# Shaping a minibinder for a nucleoside 2-deoxyribosyltransferase

A tryptophan flanked by a second tryptophan, with glycines and an arginine nearby, marks this largely helical site on the nucleoside 2-deoxyribosyltransferase of an unclassified Boseongicola. A 67-residue minibinder faces it with two helices.

Target sequence, possibly a single domain: MTGLHVVEFEPIASESATHHFYLAGSFKDQDVLLDWAGELERMSGWKCTSRWLHEKVEKVDERVLANAAVECRDDLDRADVLVIIAKDSSTGGLWWEFGYAVGTGMPVVIWASPECGNPFPRLDLDPKADITWMNFVCGSRLQDQGAEGRSPKWTAEQTARRLEAIGRRLPPSGWNAVCLGDEVSLAT

Starting binder: MEEIFKIMALIYMFLAKEVAKAKRKLRESGGGSEEDKKEYEELKKRLSDFDKKWPKEMFKEYKKENS

All structures and outcomes here come from computational prediction, and real binding may differ. Each step makes replacements in the binder and is compared with the reference, the best design so far.

## Ala20 to Lys

Q: Ala20, on the first helix, grazes the target's Gly103 and Thr104. What does lysine do here?

A: It gives a far poorer predicted binder, with no reliable pose to explain why. The starting design remains the reference.

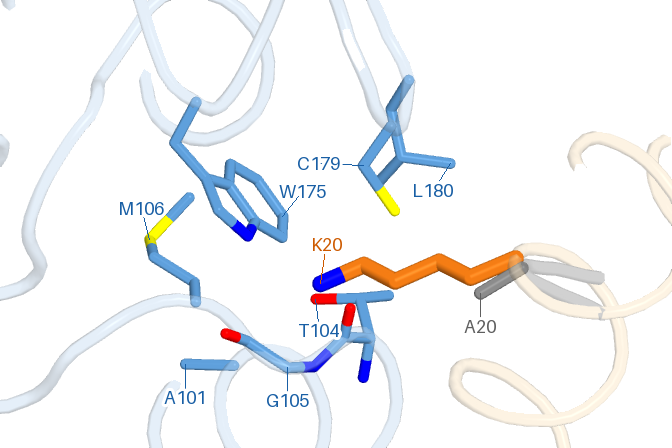
Ala20 to Lys, overlaid on the earlier pose near the target's Thr104, with the old side chain gray, the new one orange and target residues blue. Throughout, dashed lines are the polar contacts of just the one model drawn; only those that persist from model to model count as bonds in the text.

## Met58 to Gln

Q: Met58, on the second helix, brushes the target's Leu65. What if it becomes glutamine?

A: The replacement is predicted to be strongly deleterious and is dropped. No dependable pose emerges, but a polar amide may suit this nonpolar neighborhood badly.

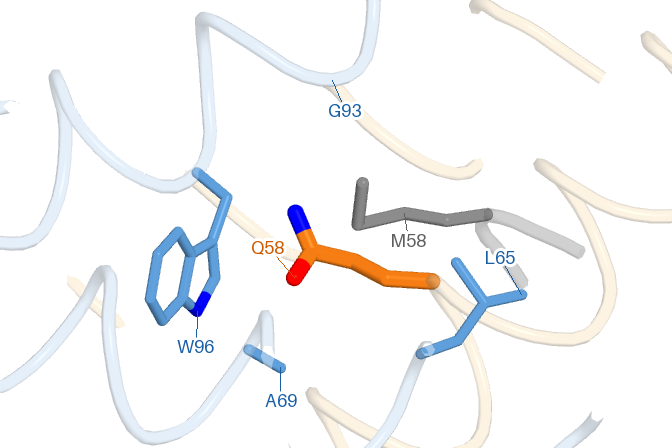
Met58 to Gln beside the target's Leu65 and Gly93.

## Arg27 to Lys, Asp51 to Pro

Q: Arg27 skims the target's Val178, and Asp51 forms a salt bridge with its Arg73. How do lysine and proline fare?

A: This is a much poorer predicted binder, placed only uncertainly, and is discarded. Proline removes the charge and may distort the second helix, though its effect is not isolated.

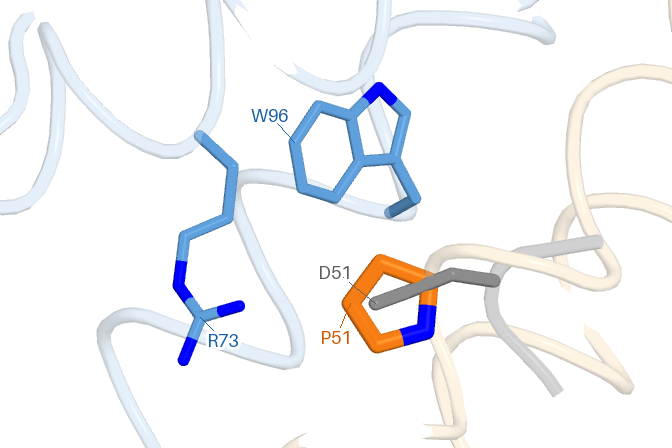
Asp51 to Pro near the target's Arg73 and Trp96.

## Tyr12 to Pro, Arg27 to Lys, Asp51 to Asn, Trp54 to Arg

Q: Tyr12 hydrogen-bonds to the target's Arg73 and Trp96 and lies against Trp96 and Tyr100. Trp54 also meets the target's Trp96, while Arg27 and Asp51 sit as before. What follows from replacing all four?

A: The set is predicted to be severely deleterious, leaving no credible pose, and the reference stands. A helix-breaking proline, a lost salt bridge and a positive charge near the target's Arg73 could each contribute.

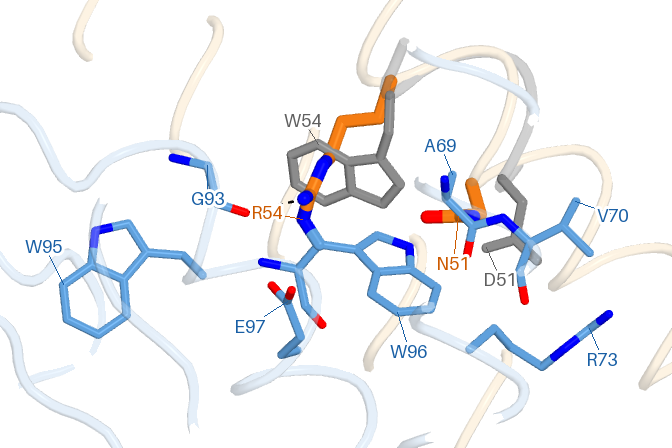
Trp54 to Arg and Asp51 to Asn near the target's Arg73, Trp95 and Trp96.

## Phe5 to Gln, Tyr12 to Leu, Ala20 to Lys, Phe59 to Tyr

Q: Phe5 rests on the target's Gly92, and Phe59 on its Val60, Asp61, Glu62 and Leu65. Tyr12 and Ala20 retain their starting contacts. What happens when these change together?

A: The result is a better predicted binder and becomes the reference. Gln5 stays on the target's Gly92, Leu12 keeps Trp96 and Tyr100 without the hydrogen bonds, and Tyr59 lets go of Val60. Lys20 hydrogen-bonds to the backbone of the target's Thr104. Since that lysine was unfavorable alone, its value apparently depends on its company; no single replacement can take the credit.

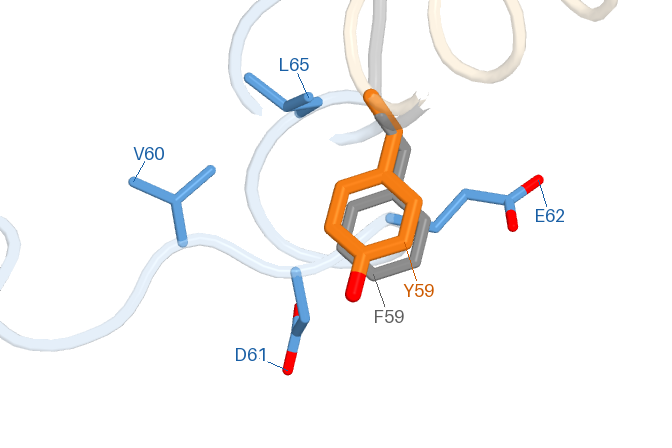
Phe59 to Tyr against the target's Val60, Asp61, Glu62 and Leu65.

## Asp51 to Asn, Trp54 to Phe, Pro55 to Ala, Glu61 to Asp

Q: Asp51 now engages the target's Arg73 and Trp96, Trp54 its Trp95 and Trp96, and Pro55 its Leu65 and Ala66. Glu61 lightly meets the target's Ser90 and Thr91. How does this group of replacements perform?

A: A far poorer predicted binder results, with no trustworthy placement, so none is kept. Losing the charge at 51 or shrinking the ring at 54 may be responsible.

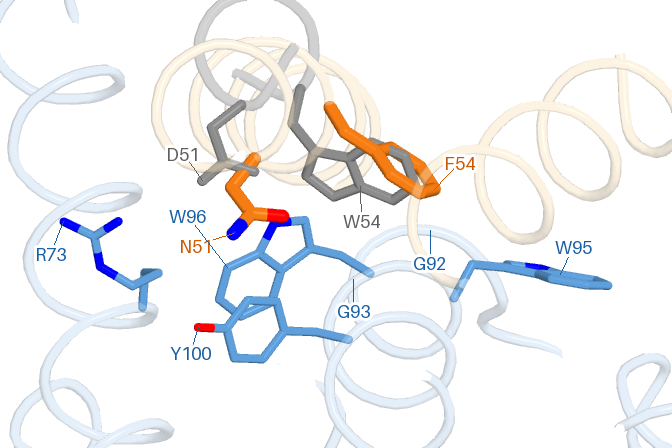
Trp54 to Phe and Asp51 to Asn around the target's Arg73, Trp95 and Trp96.

## Gln5 to Phe, Pro55 to Ala

Q: Gln5 touches the target's Gly92, and Pro55 its Leu65 and Ala66. What do phenylalanine and alanine bring?

A: The pair is predicted to be strongly beneficial and is carried forward. Phe5 adds the target's Trp95, Ala55 keeps proline's contacts, and the binder's Leu47 and Met58 gain the target's Arg73 and Gly93, respectively. Aromatic packing and a more regular helix are plausible causes, and the shared Ala55 was probably not the previous step's problem.

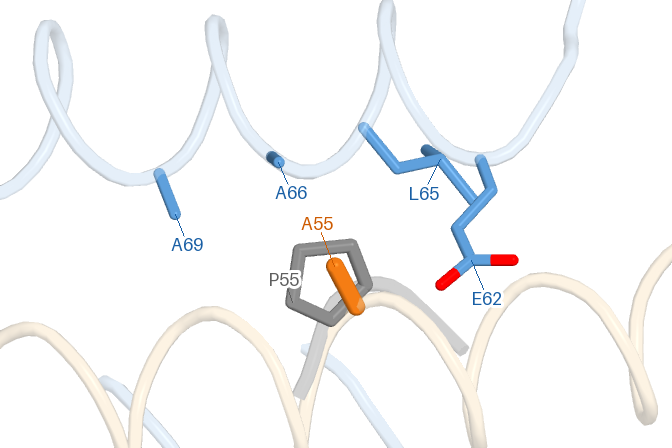
Pro55 to Ala facing the target's Leu65 and Ala66.

## Lys6 to Arg

Q: Lys6, on the first helix, leans on the target's Trp95. Does arginine differ?

A: Yes, the variant is a better predicted binder and the new reference. Arg6 keeps the target's Trp95 and also reaches Leu123, so its longer side chain probably covers more nonpolar surface.

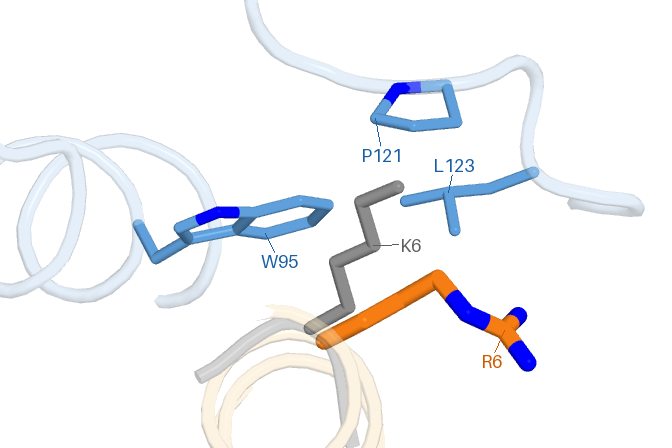
Lys6 to Arg beside the target's Trp95 and Leu123.

## Asp51 to Thr, Trp54 to Tyr

Q: Asp51 pairs with the target's Arg73 and hydrogen-bonds to its Trp96. Trp54 touches both target tryptophans and bonds to the Gly92 backbone. What about threonine and tyrosine?

A: Together they are predicted to be deleterious and are set aside. Thr51 contacts the target's Ala69 and Trp96 but makes neither polar interaction. Tyr54 hydrogen-bonds to the target's Gly92 and Trp96 while leaving Trp95. The missing salt bridge is a likely cost.

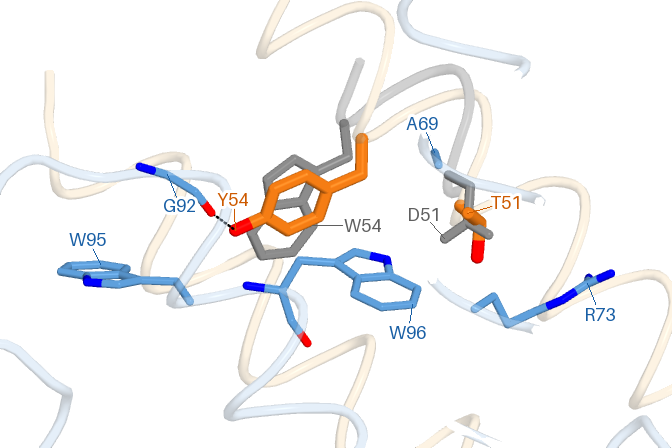
Trp54 to Tyr and Asp51 to Thr near the target's Arg73, Gly92 and Trp96.

## Leu10 to Lys, Trp54 to Tyr

Q: Leu10 only just reaches the target's Leu123, and Trp54 spans its Gly92, Trp95 and Trp96. What if tyrosine comes with Lys10 instead?

A: The combination is predicted to be neutral, so the reference stays. Lys10 settles against the target's Leu123, and Tyr54 repeats its hydrogen bonds. Tyrosine seems an adequate substitute, which points to Thr51 as the previous step's liability.

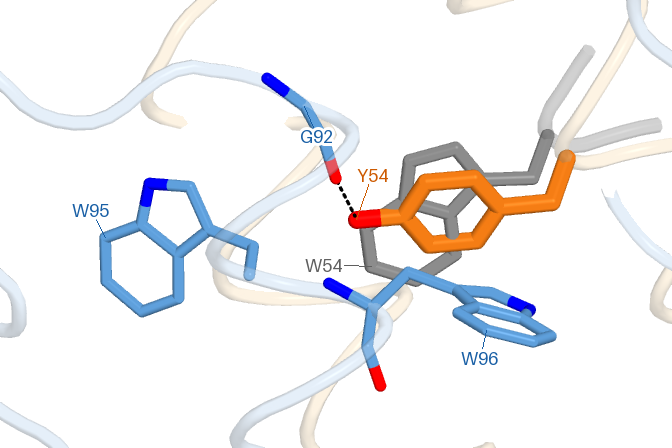
Trp54 to Tyr by the target's Gly92, Trp95 and Trp96.

## Leu12 to Val, Arg27 to His, Tyr59 to Phe, Glu61 to Phe

Q: Leu12 covers the target's Trp96, Gly99 and Tyr100, and Tyr59 again spans its Val60, Asp61, Glu62 and Leu65. Glu61 grazes the target's Thr91 and Gly92, while Arg27 has no stable partner. What do these replacements yield?

A: They yield a much poorer predicted binder, which is rejected. Val12 loses the target's Gly99 and Phe59 its Val60; His27 brushes the target's Leu180, and Phe61 finds no lasting contact. Thinner packing may contribute, but the blame cannot be divided.

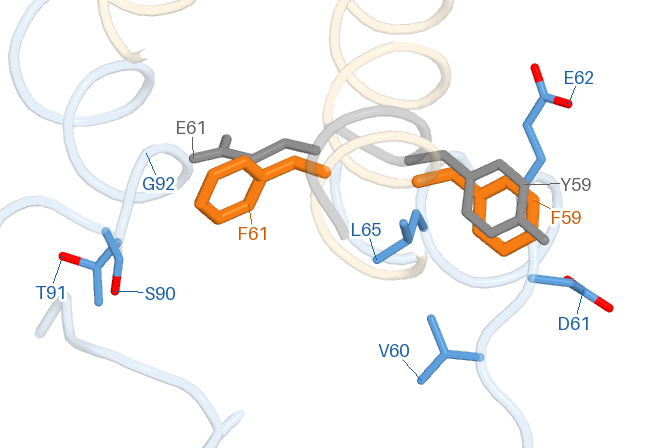
Tyr59 to Phe and Glu61 to Phe near the target's Val60, Leu65 and Thr91.

## Arg6 to Met, Lys17 to Ser

Q: Arg6 lies on the target's Trp95 and Leu123, and Lys17 skims its Gly103. Do these positive charges matter?

A: Removing both is predicted to be neutral, and the reference is unchanged. Met6 keeps arginine's contacts and adds the target's Arg122, while Ser17 remains marginal. Reach, more than charge, appears to count at position 6.

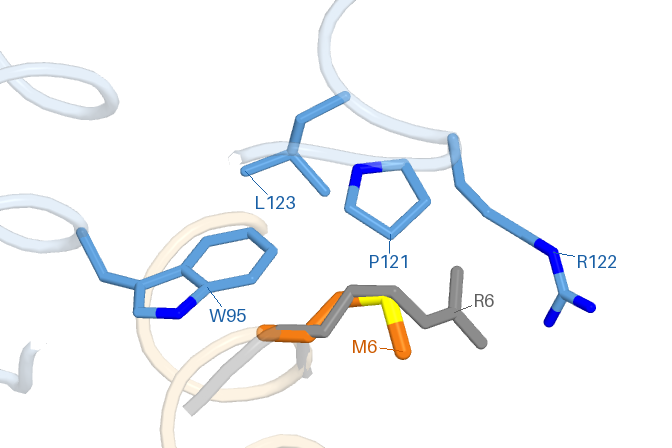
Arg6 to Met among the target's Trp95, Arg122 and Leu123.

## Glu2 to Pro, Leu47 to Tyr, Ala55 to Ile, Met58 to Lys

Q: Glu2 brushes the target's Pro121. Leu47 meets its Arg73, Ala55 its Leu65 and Ala66, and Met58 its Gly92 and Gly93. How is this set received?

A: It is predicted to be highly deleterious, gives no convincing pose and is dropped. Bulk at 47 or 55 may crowd the interface, and Lys58, like glutamine earlier, puts a polar tip where methionine packed.

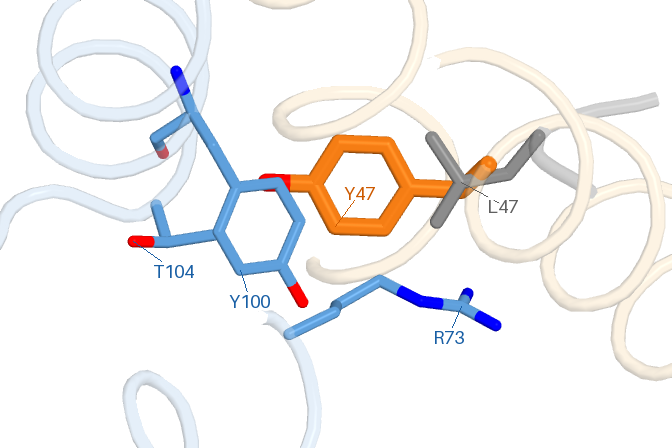
Leu47 to Tyr, overlaid on the earlier pose near the target's Arg73 and Tyr100.

## Met13 to Val, Arg27 to Ser, Asp51 to Glu, Glu61 to Lys

Q: Met13 nestles among the target's Phe98, Gly99, Val102 and Leu125. Asp51 holds the target's Arg73 and Trp96, while Arg27 and Glu61 are peripheral. What is the effect of replacing them?

A: The variant is a poorer predicted binder and is not kept. Val13 loses the target's Phe98 and Leu125. Glu51 preserves the salt bridge but not the hydrogen bond to the target's Trp96, and Ser27 and Lys61 make only faint contact. Valine may be too short, or glutamate too long.

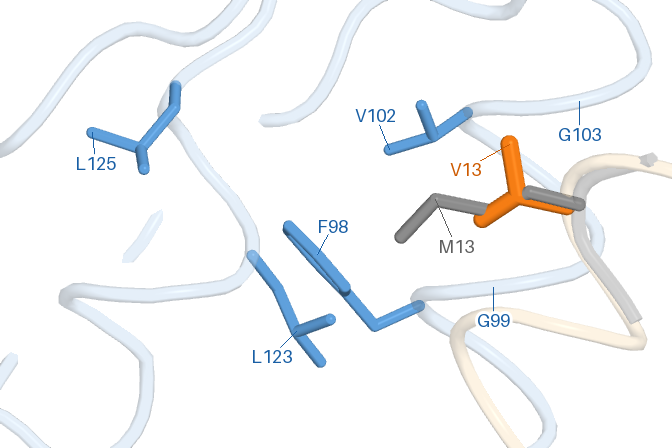
Met13 to Val facing the target's Phe98, Gly99, Val102 and Leu125.

## Met13 to Phe, Asp51 to Arg

Q: With Met13 in that same hollow and Asp51 on the target's Arg73, what do larger side chains do?

A: They make a far poorer predicted binder with no reliable pose, and the reference holds. Arg51 would face a like charge, and a rigid ring may not fit where flexible methionine does.

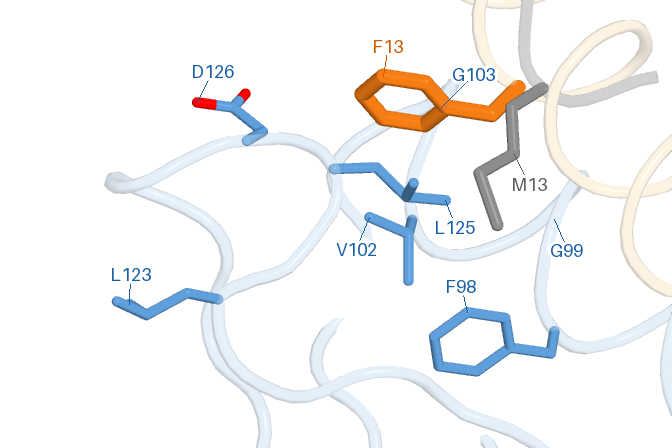
Met13 to Phe near the target's Phe98, Val102 and Leu125.

## Glu2 to Asp, Leu47 to Phe, Tyr62 to Glu, Glu65 to Ser

Q: Glu2 grazes the target's Pro121, Leu47 touches its Arg73 and Tyr62 its Val60; Glu65 has no steady partner. How does the design respond?

A: The changes are predicted to be strongly deleterious and are discarded. The pose is too uncertain to read, but a ring at 47 or an acid beside the target's Val60 could be at fault.

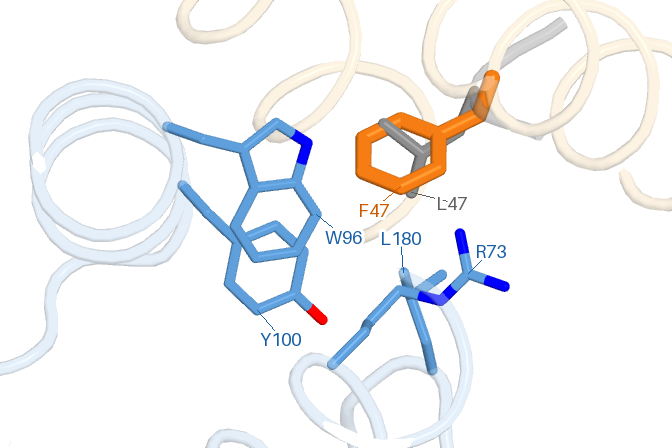
Leu47 to Phe near the target's Arg73, Trp96 and Tyr100.

## Phe5 to Glu, Leu12 to Val, Ala16 to Ser, Asp51 to Gln

Q: Phe5 covers the target's Gly92 and Trp95, Leu12 its Trp96, Gly99 and Tyr100, and Ala16 its Tyr100 and Gly103. Asp51 bridges to the target's Arg73. What comes of these replacements?

A: A much poorer predicted binder comes of them, and it is rejected. The pose shifts: Glu5 loses the target's Trp95 and Val12 its Gly99, though Ser16 keeps alanine's contacts. Gln51 hydrogen-bonds to the target's Arg73 and Ala69 backbone, which apparently cannot offset the lost packing and charge pairing.

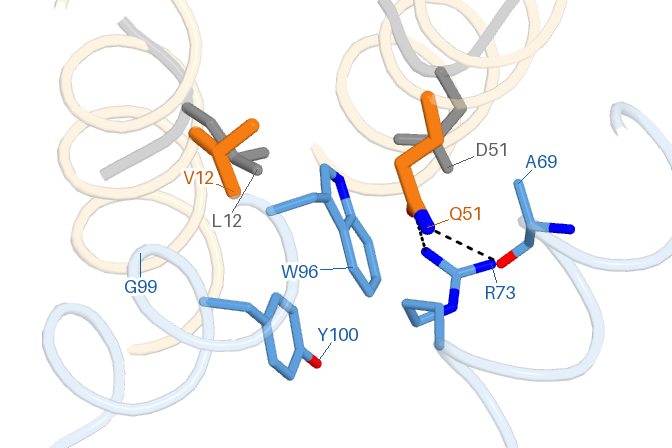
Asp51 to Gln and Leu12 to Val around the target's Arg73, Trp96 and Tyr100.

## Lys20 to Leu

Q: Lys20 lies against the target's Thr104 and hydrogen-bonds to its backbone. What does leucine do instead?

A: It is predicted to be deleterious, so lysine stays. Leu20 touches the target's Thr104 and Cys179 but cannot donate the hydrogen bond, which seems to be worth more in this design than added nonpolar contact.

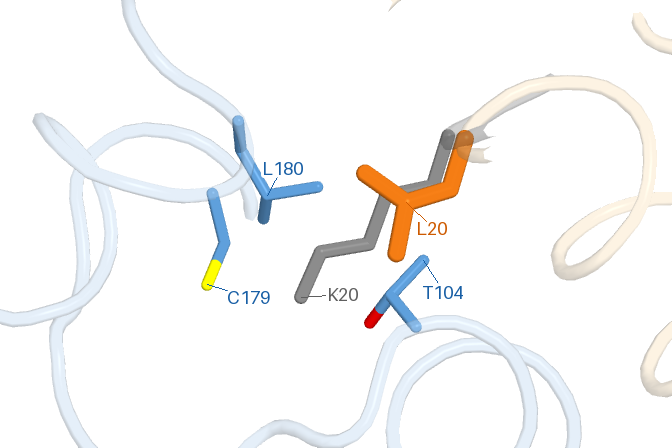
Lys20 to Leu beside the target's Thr104 and Cys179.

## The resulting design

The best design is the reference established by Lys6 to Arg, a far better predicted binder than the start. It also carries Tyr12 to Leu, Ala20 to Lys, Pro55 to Ala and Phe59 to Tyr, with Phe5 restored.

Final binder: MEEIFRIMALILMFLAKEVKKAKRKLRESGGGSEEDKKEYEELKKRLSDFDKKWAKEMYKEYKKENS

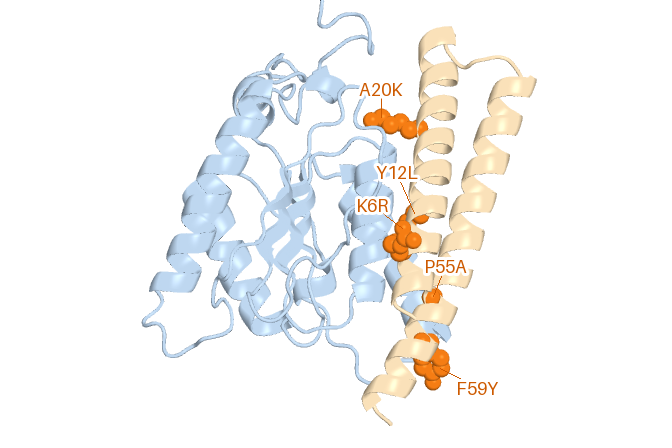
The final complex, with the target pale blue, the binder pale orange and side chains differing from the start as orange spheres.

## What this target wants

On the first helix, the predictions favor Phe5 and a long side chain at 6, arginine or methionine, against the target's Trp95. Leu12, Met13 and a small Ala16 cover the target helix from Trp96 to Gly103. Lys20 bonds to the target's Thr104 backbone, but is favored only alongside the other replacements.

On the second helix, they favor Asp51 for the target's Arg73 and Trp96, and tryptophan or tyrosine at 54 for its Gly92 and Trp96. Ala55, Met58 and Tyr59 supply packing around the target's Leu65 and Gly93.

The predictions argue against a polar residue at 58 and against replacing Asp51, since every design without it is a poorer predicted binder. Valine at 12, valine or phenylalanine at 13 and rings at 47 also look unfavorable, although these, like the replacements at 51, were seen only in combinations.